The site on this anti-sigma factor antagonist from Spirochaetia posed a problem of mixed chemistry. Hydrophobic side chains on its helices lay beside serine and threonine hydroxyls and exposed backbone groups. A binder had to cover the greasy surface while compensating the polar groups for the water they lost.

Target sequence: MQIEVRNLERASILNLKGRLDLEHVARLSESVMEALNRSQKYIVLNMIDVTDISSTGIGRILQLSRECESRGAALALSDPSAVVEYVLDLARLKDIFQIYASDQEALEKLQR

Starting nanobody (VHH): EVQLVESGGGLVQAGGSLRLSCVASGIIIDDAILAWYRQPPGNERDWVATILDGLNTYADSVKGRFTVSRDNAKNTLYLQMNSLEPEDTATYYCWDLLHQIWGQGTLVTVSS

Modelled complex:
Amino acid sequence: MQIEVRNLERASILNLKGRLDLEHVARLSESVMEALNRSQKYIVLNMIDVTDISSTGIGRILQLSRECESRGAALALSDPSAVVEYVLDLARLKDIFQIYASDQEALEKLQR
Amino acid sequence: EVQLVESGGGLVQAGGSLRLSCVASGIIIDDAILAWYRQPPGNERDWVATILDGLNTYADSVKGRFTVSRDNAKNTLYLQMNSLEPEDTATYYCWDLLHQIWGQGTLVTVSS
């Protein structure tokens, strides 16, 4: 899994590419924690290029969302790929994440 | 080859309990997204529960009565069903979301 980071004034957009599974979740955690250590208030996981997602991948996003909340930040998902959309829908998990159609929509909703 | 085998179905009186098992082969369940579905006689398959790392979700009709769990050492998914009602009568299936594989099902009959 590769992660491209775009840092804005108060937000980081993390473009996730590849597989989000047991072998790759550490990369995601490191990138999110780095954004939190930079005092970012909004973290957006762009998932357009996510090719696969596992139980451990989803569980890690939940853990990171809770970590963001404990630090006064917020985490959202944007632009889920077809496979991510399918998995979240069938697993009945769409209501537990903040999911937006684009990075811009996520930033608008998170900043209110 | 991925295979799921359910067991533990049978006849039980209303108010009783039953534990279903789903043994997986060809996959390691600790990173899998697994679910229980049920098909009442003459009806469509209905979602019952999904099991993930760090999160379990349930249909409203079974919340508080049914519990999913896994035993990674036995590569087995469980459905503990308590306070059974005649409306719980169905064939119960386990399902692997990522491989889209169904088990053969195990029949549960709840008598009044």

All structures and changes in binding described here were computed, not measured. Residues are numbered sequentially along each chain, without an antibody numbering scheme.

At the start, the binder's D31 in CDR1 was hydrogen-bonded to target L22, S54, S55 and T56, with binder I33 alongside. CDR2 covered target I58, L62, A91 and L93, CDR3 lay against the helix bearing Y86, V87 and L90, and framework W47 rested on target R92. Each mutant was made from the baseline, the best design up to that point.

## Mutant 1: L55->F/W95->G

The binder with L55->F/W95->G was predicted to bind more avidly than the starting design. In CDR2, L55 had touched target L62 and L93, whereas F55 lay against L62 and I96. In CDR3, glycine gave up the tryptophan's packing against target L90. Binder Y37 and T50 gained hydrogen bonds to the backbones of target L90 and A91, respectively, and binder I33 reached target I58, although binder L97 left target V87. Removing the bulky indole may have let the surfaces settle together, but neither swap was tested alone. Both entered the baseline.

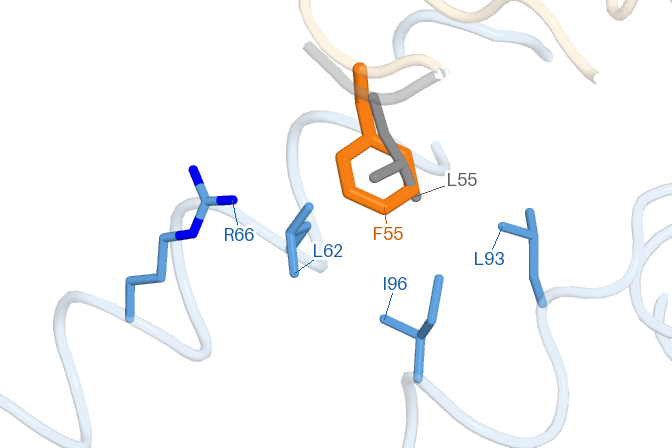
L55->F beside target L62, R66, L93 and I96, with the old side chain gray, the new one orange and target residues blue. The close-ups each come from a single predicted structure, whose polar contacts are dashed; the text follows the consensus of the predictions, so the two can differ.

## Mutant 2: D31->E/I33->Q

Computed binding strength for D31->E/I33->Q was far lower than for the baseline. D31 had supplied the hydrogen bonds of CDR1, while I33 had pressed against target S54, S55, I58 and V87. The mutant could not be placed reliably, so its contacts were unknown. A longer acid and a polar amide may both have fitted poorly. Neither was kept.

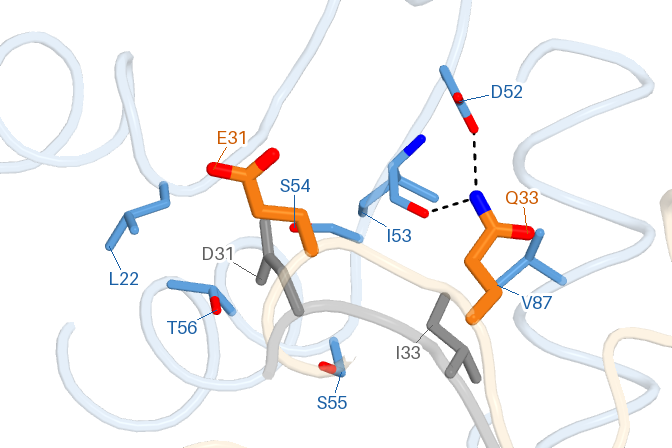
D31->E/I33->Q with target L22, S54, S55, T56 and V87.

## Mutant 3: D53->Q

With D53->Q, the binder ranked above the baseline in predicted affinity. This CDR2 residue kept the hydrogen bond from its backbone to target S55 and now also nestled against S55 and T56. A longer, neutral side chain could plausibly cover this polar surface without the cost of dehydrating a charge. Q53 was carried forward.

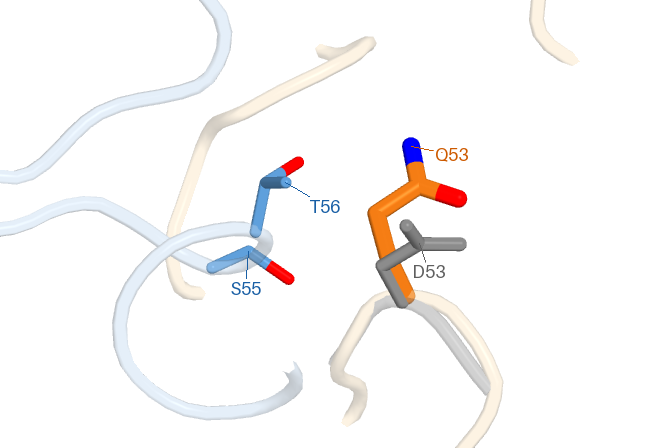
D53->Q beside target S55 and T56.

## Mutant 4: D31->S/L97->I

When D31->S/L97->I was applied, modelled binding stayed about flat. Of the aspartate's network, S31 retained only a bond from its backbone to target S55, while I97 touched target L90 and A91 as leucine had. The pose shifted: binder I33 traded target S54, I58 and V87 for A91 and L93, and binder T50 also reached L93. New packing may have offset the lost hydrogen bonds. The baseline was unchanged.

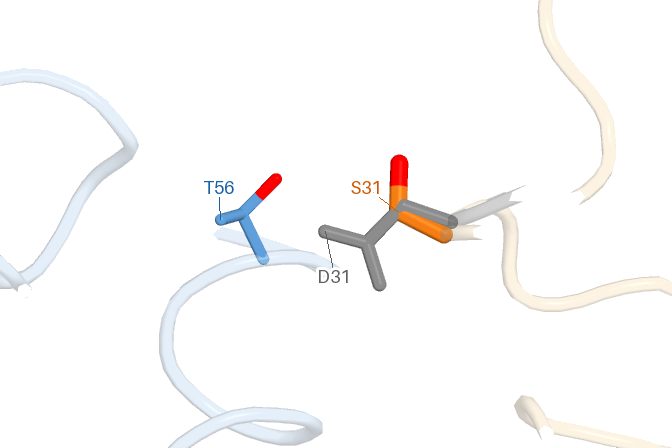
D31->S near target T56, with the old binder laid onto the new pose.

## Mutant 5: L52->V/F55->M

The binder with L52->V/F55->M was expected to bind less avidly than the baseline. In CDR2, V52 still met target S55 and I58 but no longer reached L93. M55 kept target L62 and added I96, while binder I33 lost target V87. The shorter valine or the exchange of a rigid ring for a flexible chain could have been responsible. The pair was dropped.

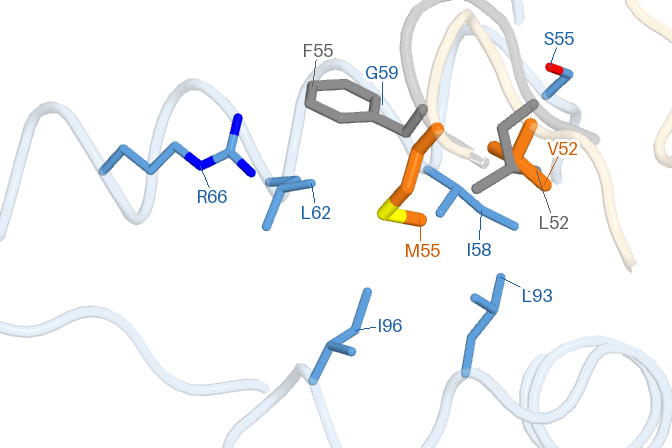
L52->V/F55->M among target S55, I58, L62, L93 and I96.

## Mutant 6: I33->P/L97->G

Predicted binding strength for I33->P/L97->G fell far below that of the baseline. I33 had spanned target S54, S55, I58 and V87, and L97 had covered target L90 and A91; the mutant gave no trustworthy bound structure. Proline restricts the backbone and glycine has no side chain, so both loop shape and hydrophobic coverage may have suffered. The baseline stood.

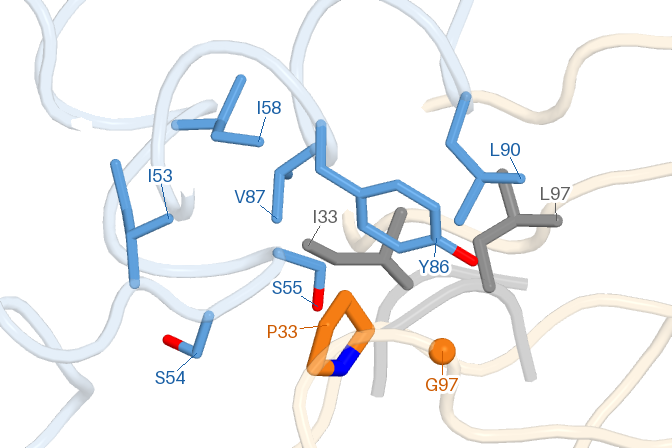
I33->P/L97->G with target S54, S55, I58, V87 and L90.

## Mutant 7: G54->E

With G54->E, the binder was predicted to rank below the baseline. G54 in CDR2 had made no lasting target contact, and glutamate only grazed target Q63. In CDR3, L98 and Q100 lost their packing against target V87 and Y86, respectively. The effect was probably indirect, perhaps through a loop conformation that glycine adopts more easily than other residues. Glycine stayed.

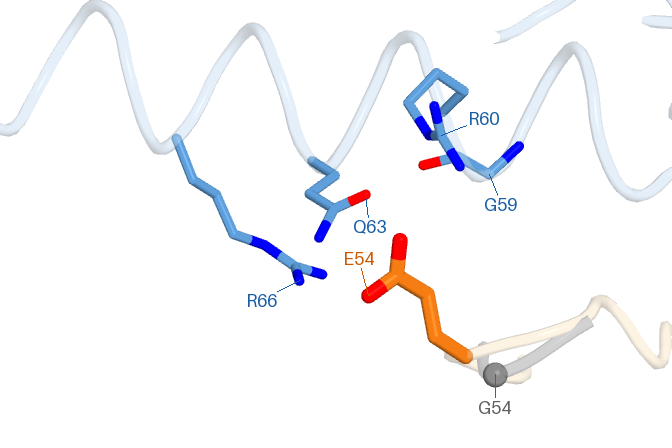
G54->E near target G59, R60, Q63 and R66.

## Mutant 8: F55->L/L97->V

Once F55->L/L97->V was applied, computed binding went down. Position 55 still met target L62, and position 97 still met target L90 and A91; only the packing of binder D31 against target S54 disappeared. The contacts explained little, although the smaller side chains may have filled the same spaces less completely. Neither swap was retained.

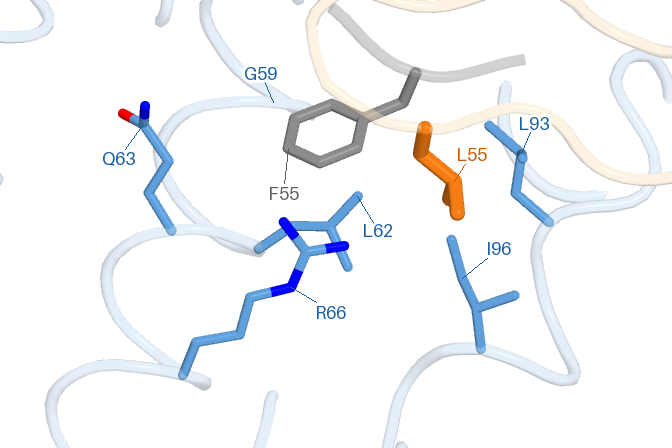
F55->L among target G59, L62, L93 and I96.

## Mutant 9: L97->F

The binder with L97->F was modelled as binding less avidly than the baseline. F97 kept target L90 and bonded through its backbone to target Y86, but it lost leucine's contact with A91. The bond from binder Y37 to the target L90 backbone also vanished. The flat ring seemed to suit this helix face less well than a branched aliphatic chain, and leucine remained.

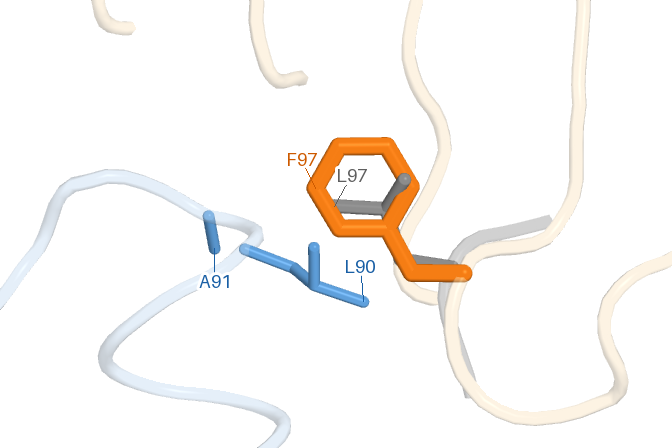
L97->F beside target L90 and A91.

## Mutant 10: L52->V/L98->K

Predicted binding strength for L52->V/L98->K was higher than for the baseline. In CDR3, L98 had simply leaned on target V87. K98 preserved that contact and added a salt bridge to target D52 and a hydrogen bond to the target I53 backbone, as befits a hydrocarbon stem with a charged tip. V52 kept leucine's contacts with target S55, I58 and L93.

Elsewhere, binder D31 gained packing against target L22, and the binder A32 backbone bonded to target S55. Binder I33 lost target V87, and binder Y37 and Q100 lost their hydrogen bonds to the target. Lysine seemed the likelier source of the gain, though it was never tested alone. Both swaps joined the baseline.

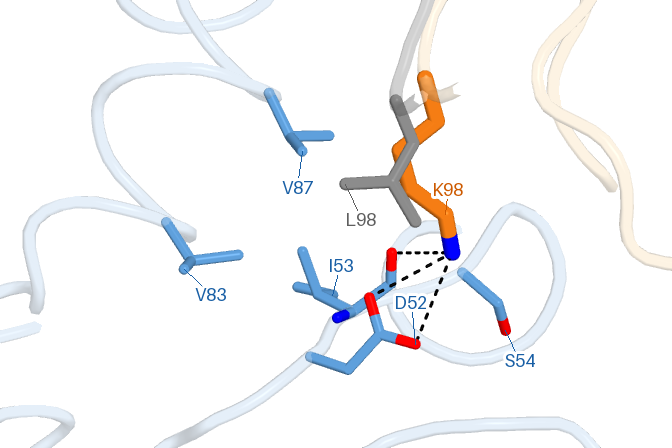
L98->K with target D52, I53, S54, V83 and V87.

## Mutant 11: D31->N

With D31->N, the binder ranked far below the baseline in computed affinity. D31 had bonded to the hydroxyls of target S54 and T56 and to the backbones of L22, S55 and T56. N31 only skimmed these residues, and binder V52 lost target L93. Asparagine is similar in size but neutral, with a donor in place of an acceptor oxygen, so this pose appeared to depend on the carboxylate. Serine had been tolerated earlier, but with a second swap and a shifted pose. D31 stayed.

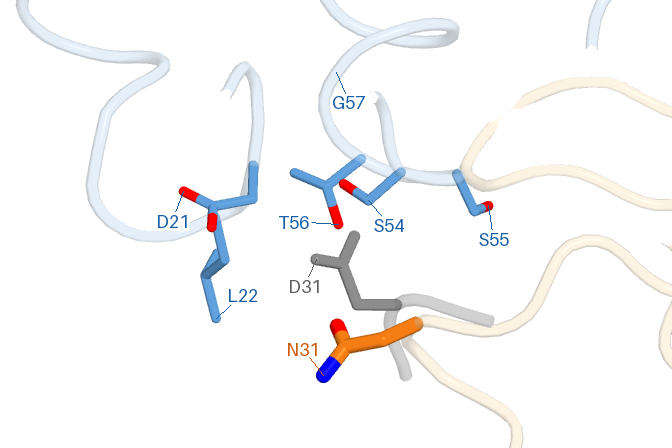
D31->N beside target L22, S54, S55 and T56.

## Mutant 12: D30->T/D31->G

When D30->T/D31->G was introduced, predicted binding declined. Position 30 hardly touched target S55 and T56 before or after. G31 kept only the bond between its backbone and that of target S55, and binder V52 again lost target L93. The missing carboxylate was the probable cause. The penalty was milder than with asparagine, perhaps because glycine left no mismatched group in the site. The pair was discarded.

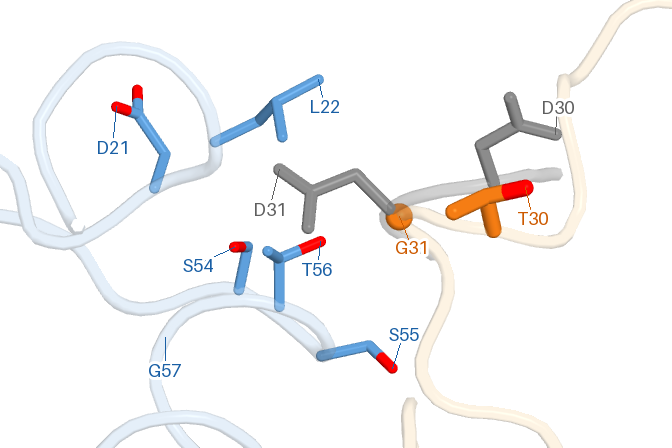
D30->T/D31->G with target D21, L22, S54, S55 and T56.

## Mutant 13: T50->M

The binder with T50->M was expected to bind far less avidly than the baseline. In CDR2, T50 had both touched target A91 and hydrogen-bonded to its backbone. Methionine kept the contact without the bond, and binder V52 parted from target L93. Losing the hydroxyl and lengthening the chain in a confined space probably both mattered. Threonine was retained.

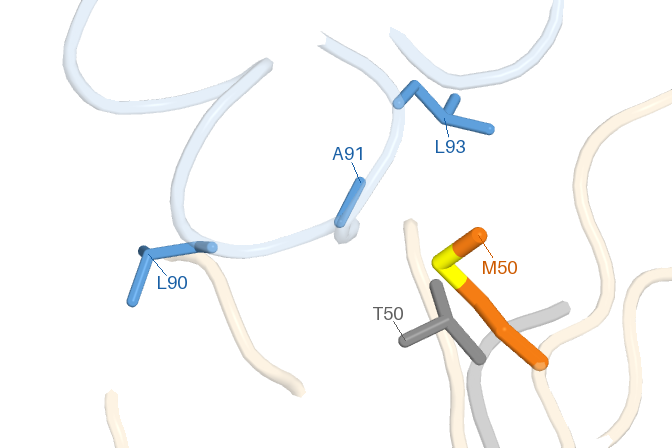
T50->M near target L90, A91 and L93.

## Mutant 14: A32->Y/T50->V

Modelled binding strength for A32->Y/T50->V was lower than for the baseline. Y32 lost alanine's backbone bond to target S55. V50 lay against target A91 and R92 but, despite resembling threonine in shape, had no hydroxyl for the A91 backbone. CDR1 also rearranged, with D30 taking over D31's bonds to target L22 and S54. Either swap could have caused the decline, and neither was kept.

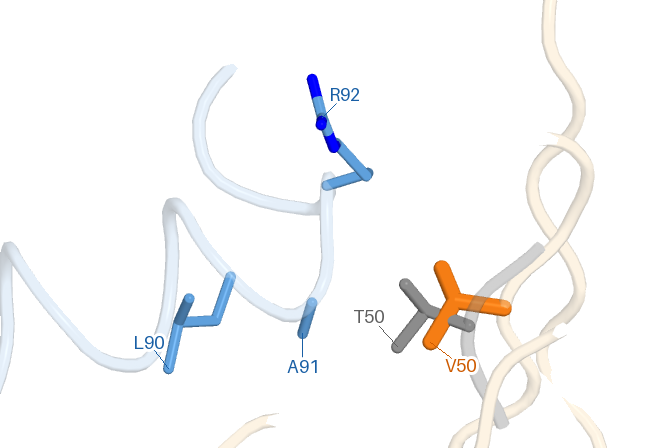
T50->V beside target L90, A91 and R92.

## Mutant 15: I33->L/T57->A

With I33->L/T57->A, the binder's predicted affinity ranked below the baseline's. L33 met target A91 in place of S54, S55 and I58, and the neighbouring binder A32 lost its bond to target S55. Position 57 in CDR2 remained at the fringe of the interface. Isoleucine's branching pattern may therefore have mattered beyond hydrophobicity alone, although the swaps were not separated. The baseline held.

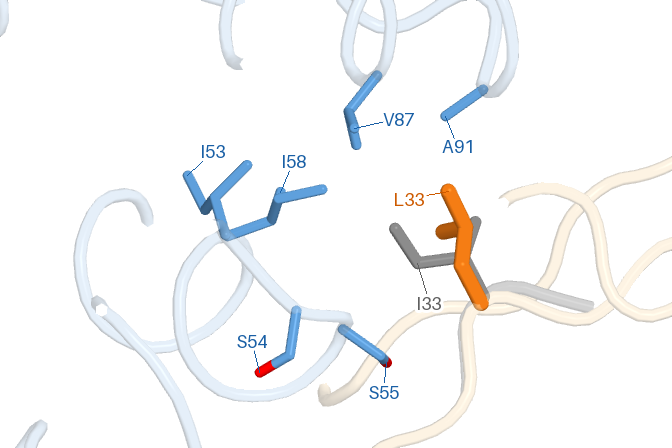
I33->L among target S54, S55, I58, V87 and A91.

## Mutant 16: A32->G/V52->I

Applying A32->G/V52->I lowered computed binding. G32 kept the backbone bond to target S55, and I52 met target S55, I58 and L93 just as valine had. Binder D31, however, lost both its bond to and its packing against target L22. A looser CDR1 or extra bulk in CDR2 might have displaced it, but the contacts did not distinguish these causes. Both swaps were set aside.

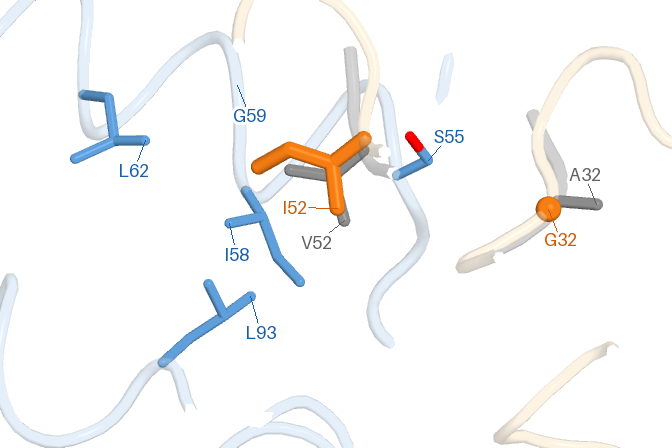
A32->G/V52->I with target S55, I58, G59, L62 and L93.

## Mutant 17: G54->N

The binder with G54->N was predicted to bind less avidly than the baseline. Glycine had only brushed target R66, and asparagine found no stable partner. Binder Q53 and F55 gained target G59 and binder I33 gained target A91, but F55 left target L93 and I96, and binder T50 lost its backbone partner at A91. As with glutamate, a side chain here seemed to disturb contacts made by other residues. G54 remained.

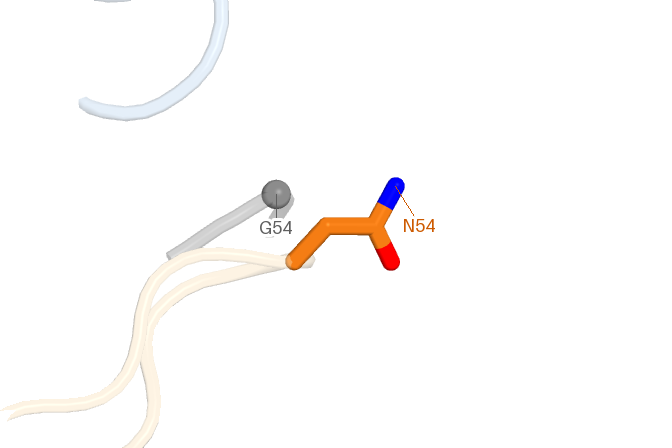
G54->N, with no target residue close enough to be drawn.

## Mutant 18: T50->W

Computed binding strength for T50->W was far lower than for the baseline. Threonine had fitted against target A91 and bonded to its backbone, whereas no dependable pose emerged with tryptophan. The indole was probably too large for the space, in line with the result for methionine. The swap was rejected.

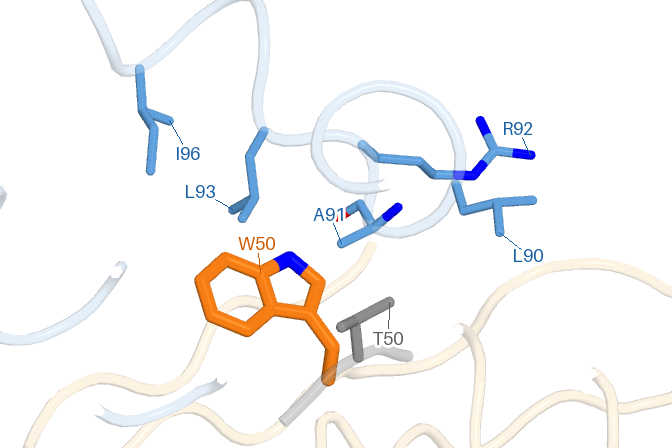
T50->W with target L90, A91, R92, L93 and I96.

## Mutant 19: T57->N

With T57->N, the binder ranked above the baseline in predicted affinity. T57 had scarcely reached target A91 and L93, but N57 hydrogen-bonded to the backbone of target R92 and rested against L93. The amide, extending farther than threonine's hydroxyl, apparently closed the gap to this target loop. The swap was kept.

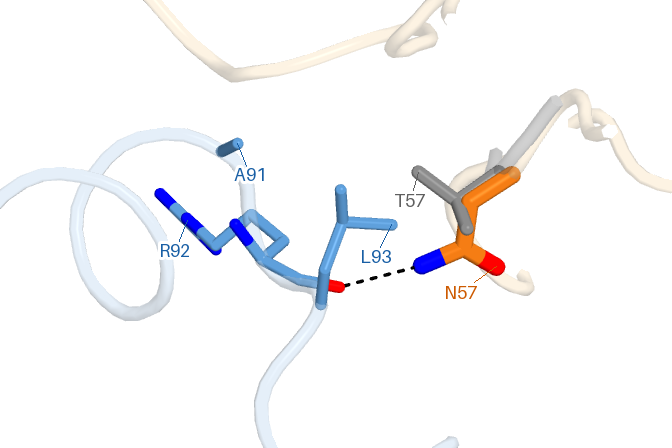
T57->N beside target A91, R92 and L93.

## What the site favored

The best design was mutant 19, which carried L52->V/D53->Q/L55->F/T57->N/W95->G/L98->K. It was predicted to bind far better than the starting nanobody, and its interface was modelled with confidence.

Final sequence: EVQLVESGGGLVQAGGSLRLSCVASGIIIDDAILAWYRQPPGNERDWVATIVQGFNNYADSVKGRFTVSRDNAKNTLYLQMNSLEPEDTATYYCGDLKHQIWGQGTLVTVSS

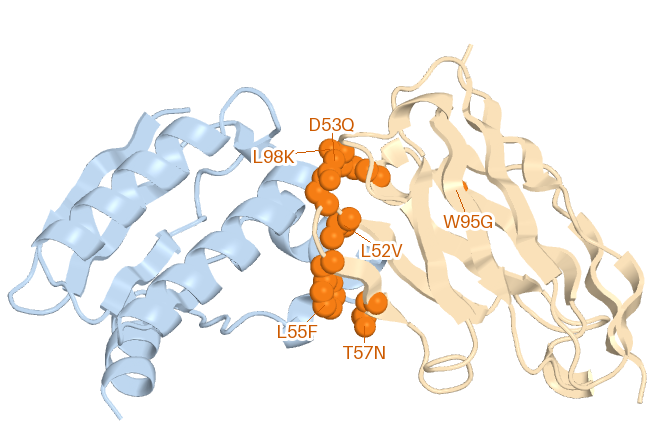
The whole final complex, with the target pale blue, the binder pale orange and the side chains that differ from the start as orange spheres.

At the target's polar patch around S54, S55 and T56, the predictions favored a binder with aspartate at 31 to accept hydrogen bonds, alanine at 32, isoleucine at 33 and neutral glutamine at 53. Over target I58, L62, L93 and I96, they favored a modest aliphatic residue at binder position 52 and phenylalanine at 55. The target backbone at A91 and R92 was best served by small polar side chains, threonine at 50 and asparagine at 57, with binder W47 resting on R92. In CDR3, the preferred combination was glycine at 95, leucine at 97 and lysine at 98 within reach of target D52. The preferences at 32, 33, 52, 55, 95 and 98 came only from paired swaps and were accordingly less certain.

The predictions disfavored bulk or loss of the hydroxyl at binder position 50, asparagine at 31, an aromatic ring at 97 and both replacements tried for G54. Overall, they favored hydrophobic side chains sized to the target's helices, bordered by polar groups with the reach and bonding character to match its hydroxyls and exposed backbone.